# Nanobody design against a DUF1289 domain-containing protein

Target, a DUF1289 domain-containing protein from unclassified Gammaproteobacteria: MSVLSPCISVCLHDPATDYCYGCGRTRAEIQTWKSPQTDQEWKTKNLEEIKARLSGFQHEAFERSYAYKKKHGVSPIKELKLKGEYK

Starting nanobody, numbered sequentially rather than by an antibody scheme: QVQLQESGGGLVQAGGSLRLSCAASGGLFFLFTHAWFRQAPGKAREFAAGIAWFFGNTDYEDSVKGRFTISRDNAKNTMYLQMNSLKPEDTAVYYCAAGYYLGFDGEWDEEDFRYWGKGTQVTVSS

In silico complex, binder last:
């Protein structure tokens, strides 16, 4: 059973750190998540690391969005984009 | 089904304070960019204050900077506008607005906000 990808469809990165403003991953970490060779233990540890990179409002948005994605199969931002409700 | 309800308006003497509330239902509140717009008698509706969900950045129309503070409470699905040092020219109907967008371009155009409250009257007497 694969660990659920933390992508919440923000897809913007801080130019100084390369962290995604939504999920906290770097572009390199995103590629590692896509590799079929990456083990689930690494993914679990990376999930803890990215939570430490997000603070305040971004941290709350990630936690709520990831919980939503676990329940509904799609991030809330992606769902809004599919409905034409996200600008 | 997103609904916005303003409260906290009323009559206040110049120099006084009011706190407006905007309660939201039927949406994903934590993803809203929020704004307050106001419409003085005989004038077009104008931006007063906004808060973008993405960075929590706030922005204010120049005439209210330093006097008004926008904030939000995601646990209560409520946005607030604290208005201090009120002046007669602040007299207007105040509208709560919300939309799903980043708001990062610094523009607070009415057409970018999909959801609107019915407004609450603020009257500042001299």
């Amino acid at each position: 059973m694969s660990v659920l990808s933390p992508c919440i469809s923000v897809c913007l990165h801080d130019p100084a750190t390369d962290y995604c403003y939504g999920c906290g991953r770097t572009r390199a970490e995103i590629q590692t998540w896509k590799s079929p060779q990456t083990d689930q233990e690494w993914k679990t540890k990376n999930l803890e690391e990215i939570k430490a990179r997000l603070s305040g409002f971004q941290h709350e948005a990630f936690e709520r969005s990831y919980a939503y994605k676990k329940k509904h199969g799609v991030s809330p931002i992606k769902e809004l984009k599919l409905k034409g409700e996200y600008k | 089904q997103v609904q916005l309800q303003e409260s906290g308006g009323g009559l206040v003497q110049a120099g006084g304070s009011l706190r407006l509330s905007c309660a939201a239902s039927g949406g994903l509140f934590f993803l809203f960019t929020h704004a307050w717009f106001r419409q003085a008698p005989g004038k077009a509706r104008e931006f007063a204050a906004g808060i973008a969900w993405f960075f929590g950045n706030t922005d204010y129309e120049d005439s209210v900077k330093g006097r008004f503070t926008i904030s939000r409470d995601n646990a209560k699905n409520t946005m607030y506008l604290q208005m201090n040092s009120l002046k007669p020219e602040d007299t207007a109907v105040y509208y709560c607005a919300a939309g799903y967008y980043l708001g990062f371009d610094g523009e607070w155009d009415e057409e970018d906000f999909r959801y609107w409250g019915k407004g609450t009257q603020v009257t500042v007497s001299s």

All structures and effects on binding described here are computed predictions, not laboratory measurements.

## Aromatic contacts in the binder's loops

Due to F30→M + F55→M, the predicted interaction is severely undermined. In the starting design, which serves as the template, F30 in CDR1 rests against target R64 and P76, and F55 in CDR2 against target Y21. Methionine is hydrophobic but flexible, and may be a poor substitute for a flat ring at either site. The variant cannot be placed reliably on the target, so its own contacts are unknown, and neither swap is kept.

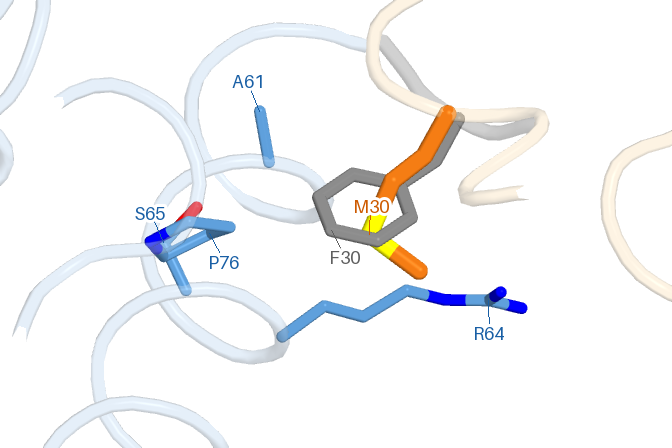
F30→M laid onto the template's pose near target A61, R64, S65 and P76, with the old side chain gray, the new one orange and target residues blue. Dashes in these pictures mark polar contacts in a single prediction; only those that persist from model to model count as bonds in the text.

On the F54→L + F55→W + Y100→R + D112→E variant, the computed verdict is strongly detrimental. The template's F54 touches target V10, L12 and Y21, and its F55 shares Y21. In CDR3, Y100 lies against target L80, E85 and Y86, while D112 forms a salt bridge with target K87. With both loops altered and no dependable pose, the loss cannot be assigned to one swap.

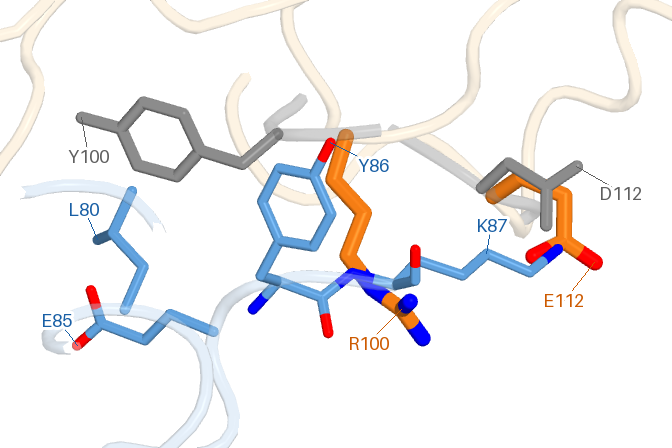
Y100→R + D112→E overlaid on the template's pose, beside target L80, E85, Y86 and K87.

## CDR3 and the target's C-terminal tail

The Y100→V + D112→E variant is predicted to bind worse than the template. Besides its ring contacts, binder Y100 makes a backbone-to-backbone hydrogen bond with target K87. Valine could keep that bond but has much less reach, and glutamate keeps the charge of binder D112 on a longer arm. Either might disturb the fit to the tail, though the modelled complex is too uncertain to show it.

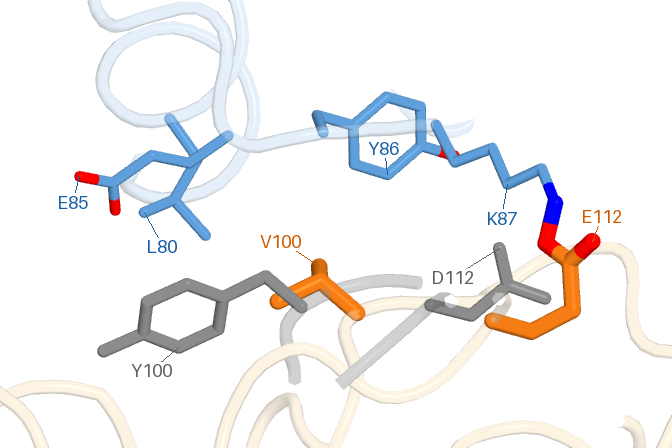
Y100→V + D112→E with target L80, E85, Y86 and K87.

Due to L31→R + Y100→S + R114→S + Y115→S, the modelled interaction is greatly weakened. In the template, L31 in CDR1 sits against target P76 and I77, R114 in CDR3 hydrogen-bonds to the backbone of target G84, and Y115 only grazes target E85. No trustworthy pose emerges. Putting a charge on a nonpolar patch and removing the ring of binder Y100 are both plausible costs.

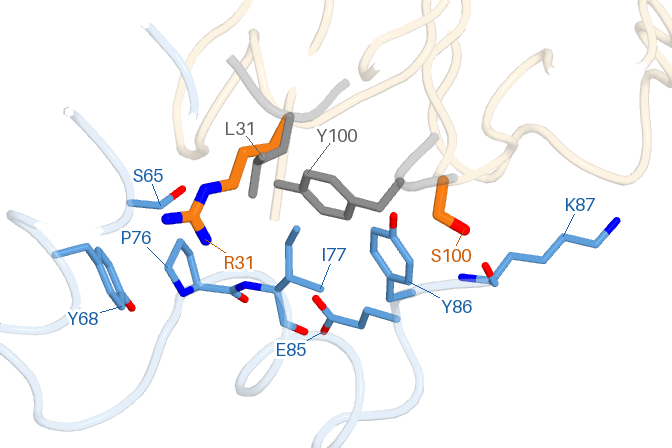
L31→R + Y100→S superimposed on the template's pose, near target P76, I77, E85, Y86 and K87.

For F55→L + Y100→G, the predicted verdict is highly detrimental. The swaps remove the binder's rings facing target Y21 on one side and target L80, E85 and Y86 on the other. Glycine also loosens the backbone, which could make pairing with target K87 harder. This is inferred from the template, since the variant's placement is unresolved.

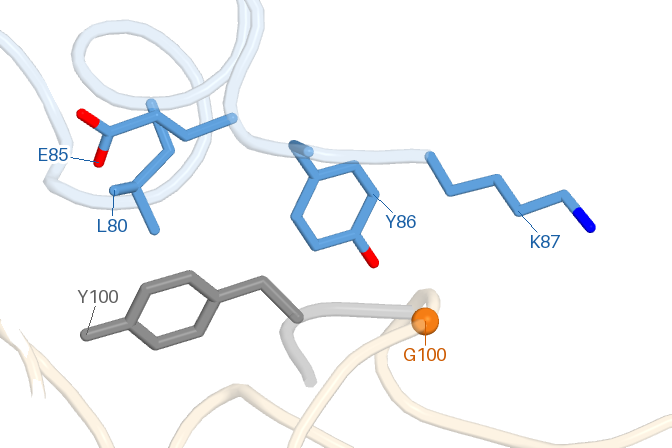
Y100→G set onto the template's pose, with target L80, E85, Y86 and K87.

For the L28→G + F54→W + F55→L + Y100→F variant, binding is expected to be far worse. Glycine deletes the CDR1 side chain that meets target L80, and the CDR2 pair facing target Y21 changes shape. Binder position 100 loses only a hydroxyl, but that modest change cannot be judged among so many others, especially without a credible pose.

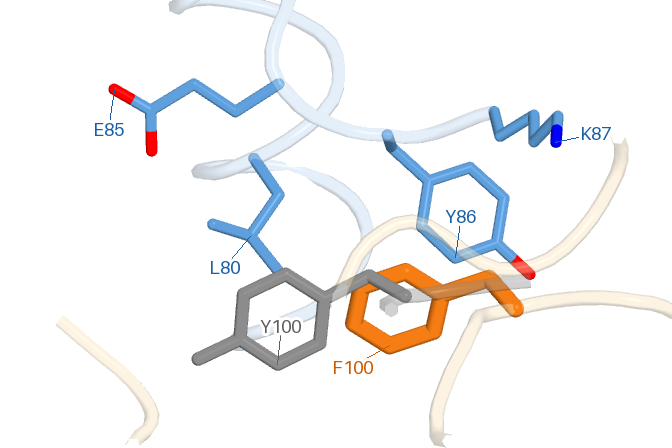
Y100→F beside target L80, E85, Y86 and K87.

Due to F30→Y + Y100→R + Y101→F, the predicted interaction is undermined. Binder F30, next to target R64 and P76, gains a hydroxyl, and binder Y101, against target K87, loses one. Arginine at binder position 100 is the largest chemical change, trading a ring for a flexible cation near target L80 and Y86. That makes it a reasonable suspect, but there are no reliable new contacts to check.

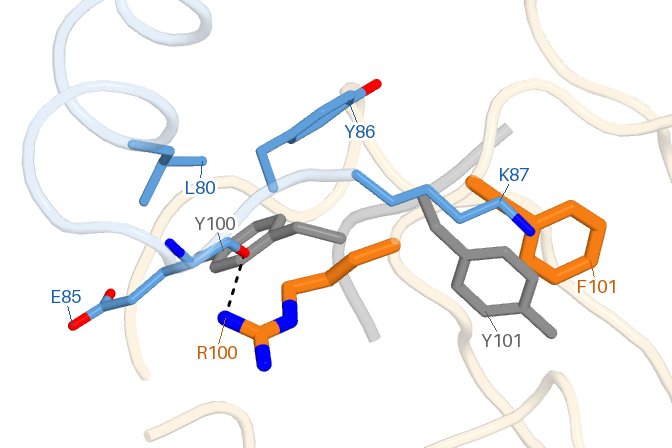
Y100→R + Y101→F near target L80, E85, Y86 and K87.

## CDR1, CDR2 and the target's nonpolar patches

On L31→F + F55→H + Y115→W, the computed verdict is severely detrimental. Phenylalanine adds bulk where binder L31 meets target P76 and I77, and histidine offers target Y21 a smaller, more polar ring. Tryptophan enlarges a binder residue that hardly reaches target E85. Crowding or poorer hydrophobic contact could be responsible, but the prediction settles on no clear arrangement.

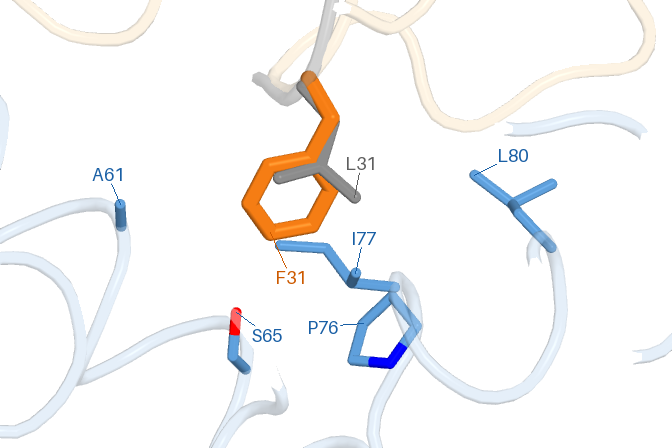
L31→F among target A61, S65, P76, I77 and L80.

The A52→V + D112→F variant is modelled as binding worse. Binder A52 in CDR2 has no stable contact with the target, whereas binder D112 pairs with the charge of target K87. Phenylalanine cannot form that salt bridge, and a branched valine might alter CDR2 indirectly. With the variant's position in doubt, these possibilities cannot be separated.

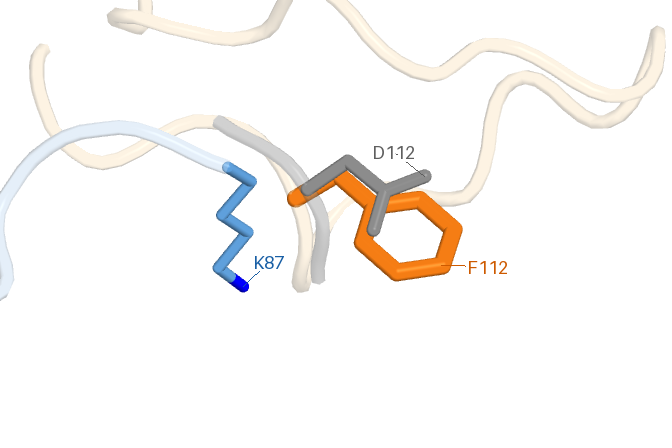
D112→F with target K87.

Due to F30→S + F54→I, the computed interaction is badly undermined. Serine is too small to cover target R64 and P76 as the template's ring does. Isoleucine stays hydrophobic but branches close to the backbone, presenting a different shape to target V10, L12 and Y21. Lost packing is a plausible cause, although the variant yields no firm pose.

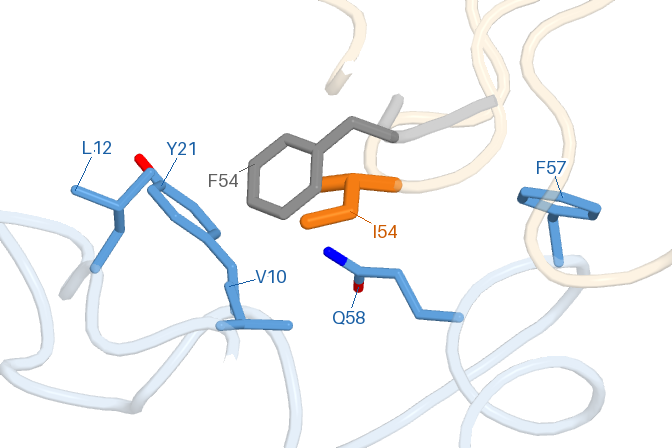
F54→I near target V10, L12, Y21, F57 and Q58.

For L28→V + L31→F + A52→G + Y100→F, the predicted verdict is strongly detrimental. In CDR1, the side chain facing target L80 gets shorter while the one facing target P76 and I77 grows. CDR2 gains a flexible glycine, and the CDR3 ring beside target Y86 loses its hydroxyl. No convincing complex results, so the cause stays open. Swaps that each look conservative can still be costly as a set.

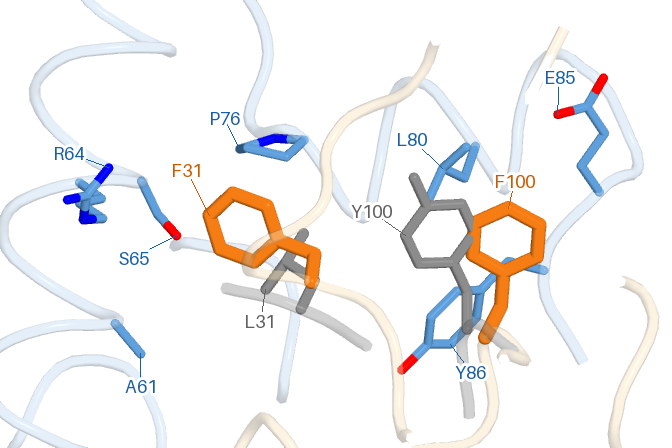
Y100→F + L31→F with target R64, P76, L80, E85 and Y86.

For the F30→L + L31→N + F55→L + R114→T variant, predicted binding is much worse. The binder gives up rings against target R64, P76 and Y21, puts a polar amide where leucine met target I77, and loses the arginine that reached the backbone of target G84. Any of these could matter, and the variant's docking is too uncertain to choose among them.

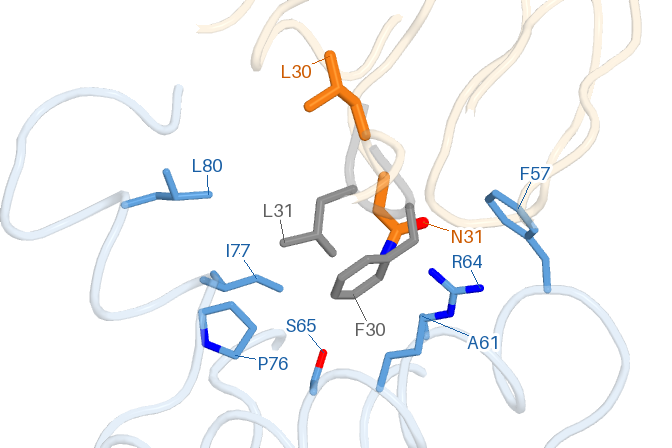
F30→L + L31→N laid onto the template's pose, near target A61, R64, P76 and I77.

Due to L28→V + F30→T + F54→L, the modelled interaction is sharply weakened. Each swap shrinks a contacting side chain, respectively at target L80, at target R64 and P76, and at target V10, L12 and Y21. The combined loss of surface may be too much, though no reliable pose shows which part matters. The starting design remains the template.

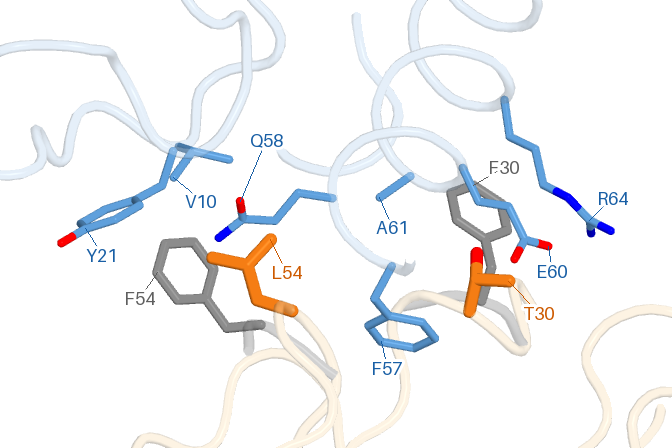
F54→L + F30→T overlaid on the template's pose, with target V10, Y21, F57, A61 and R64.

## Around target Y68, Y21 and K87

On the L28→F + N57→R variant, the computed verdict is beneficial. Where binder L28 touched only target L80, F28 spans target Y68, P76 and L80, a largely nonpolar surface well suited to a ring. Binder position 57 in CDR2 makes no lasting contact before or after, so F28 is the likelier contributor, though it is not tested alone. Elsewhere, binder L31 loses contact with target P76, and binder F54 with target V10. Both swaps enter the template.

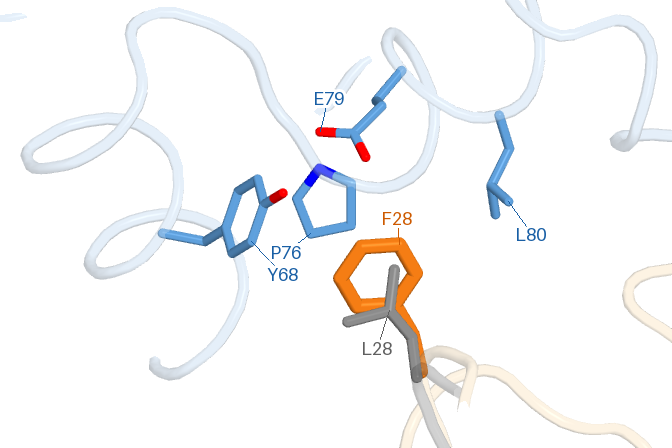
L28→F with target Y68, P76, E79 and L80.

The H34→L + F54→L + Y101→E variant is predicted to bind better than the updated template. Binder L54 keeps the contact that F54 had with target Y21, so a ring is not essential here. Binder Y101 only brushes target K87 in this template, whereas E101 lies against target Y86. Position 34 in CDR1 has no consistent target contact as either residue. The new tail contact may help, but its share is unknown. All three swaps are carried forward.

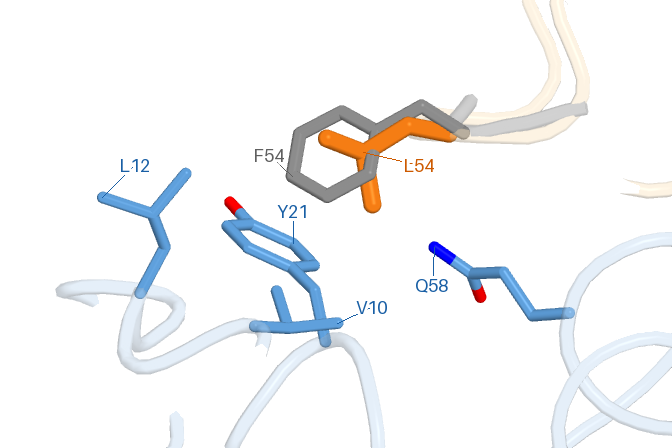
F54→L beside target V10, L12, Y21 and Q58.

Due to F30→Y + A52→I + F104→L + R114→Y, the predicted interaction is reinforced. Binder Y30 keeps the template's contacts with target A61 and R64, L104 in CDR3 stays on target L12, and I52 gives up a faint touch on target F57.

The clearest change is at the tail. Binder R114 lay against target E85 and hydrogen-bonded to the backbone of E85 and K87, while Y114 both rests on and hydrogen-bonds to target K87. Binder Y100 also gains packing on K87 and recovers its backbone hydrogen bond there. A closer hold on that terminal lysine may explain the gain, and all four swaps join the template.

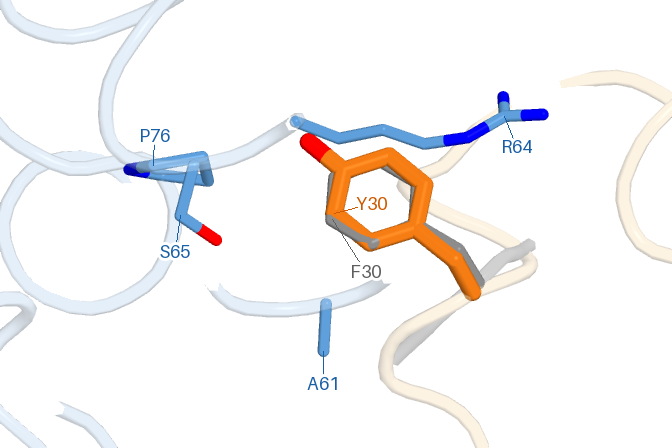
F30→Y near target A61, R64, S65 and P76.

For F55→L + G106→I + Y114→K, the modelled verdict is strongly detrimental. Binder L55 still meets target Y21, and position 106 in CDR3 has no steady contact either way. Binder K114 loses the tyrosine's hold on target K87, perhaps partly through charge repulsion, and only skims target E85.

Other contacts shift too. Binder I51, W53 and L54 lose target F57, A61 and Y21 respectively, while binder F29, L54 and N74 pick up target R64, Q58 and F57. The new contacts apparently do not compensate, and the template is unchanged.

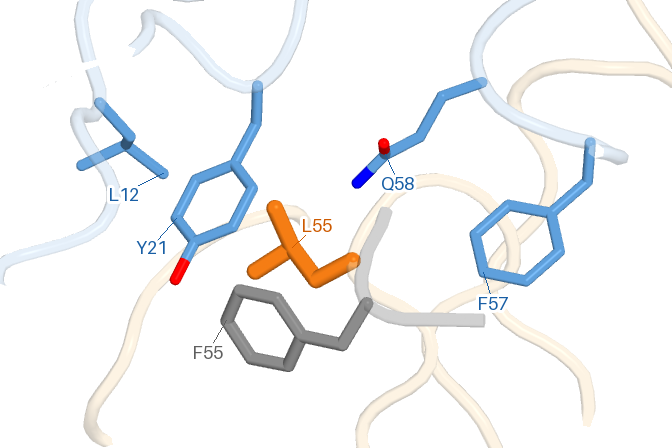
F55→L with target L12, Y21, F57 and Q58.

For the Y30→V + Y100→F + Y114→N variant, binding is expected to be far worse. Valine removes the binder's ring from target A61 and R64, and phenylalanine drops a hydroxyl from the side chain against target L80, Y86 and K87. Asparagine can hydrogen-bond but lacks tyrosine's reach and surface for target K87. Reduced aromatic packing is a plausible cause, with no dependable pose to confirm it. None of these swaps is kept.

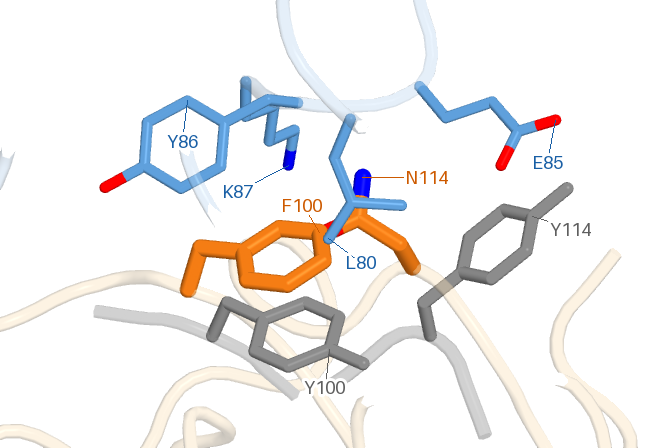
Y100→F + Y114→N beside target L80, E85, Y86 and K87.

## The interface as a whole

The best design overall carries L28→F + F30→Y + H34→L + A52→I + F54→L + N57→R + Y101→E + F104→L + R114→Y. It is predicted to bind far better than the starting nanobody, with moderate confidence in the modelled interface.

Final sequence: QVQLQESGGGLVQAGGSLRLSCAASGGFFYLFTLAWFRQAPGKAREFAAGIIWLFGRTDYEDSVKGRFTISRDNAKNTMYLQMNSLKPEDTAVYYCAAGYELGLDGEWDEEDFYYWGKGTQVTVSS

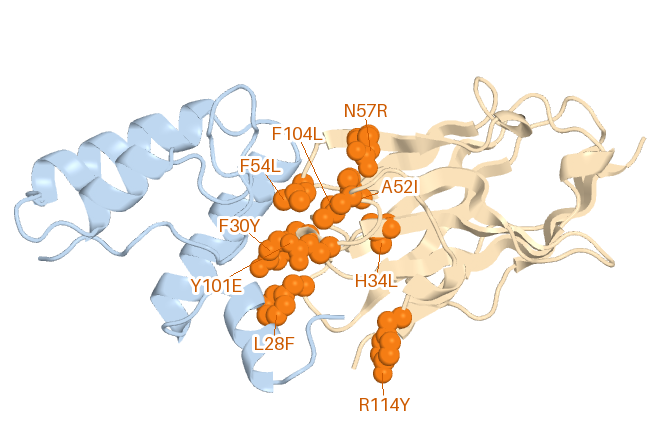
The whole final complex, with the target pale blue, the binder pale orange and side chains that differ from the start as orange spheres.

The predictions favor a broad hydrophobic and aromatic face, with hydrogen bonds at the target's tail. In CDR1, that means phenylalanine at 28 across target Y68, P76 and L80, an aromatic ring at 30 against target A61 and R64, and leucine at 31 on target P76 and I77.

In CDR2, they favor I51 on target F57, W53 over target V10, F57 and A61, and L54 and F55 together on target Y21, with the L54 backbone hydrogen-bonding to target Q58. In the framework, R72 lies against target F57 and N74 hydrogen-bonds to target E60. Binder positions 51, 53, 72 and 74 are never varied, so their support is structural only.

In CDR3, the favored arrangement has Y100 against target L80, Y86 and K87 and paired with the K87 backbone. Binder Y114 holds the same lysine, and a hydrophobic residue at 104 covers target L12.

The predictions disfavor variants that shrink binder position 28, remove the ring at 30, replace L31, F55, Y100 or D112, or put lysine or a small polar residue at 114. Every swap comes in combination, so these are cautions and not firm rules: F54→L and F30→Y each appear in both losing and winning variants.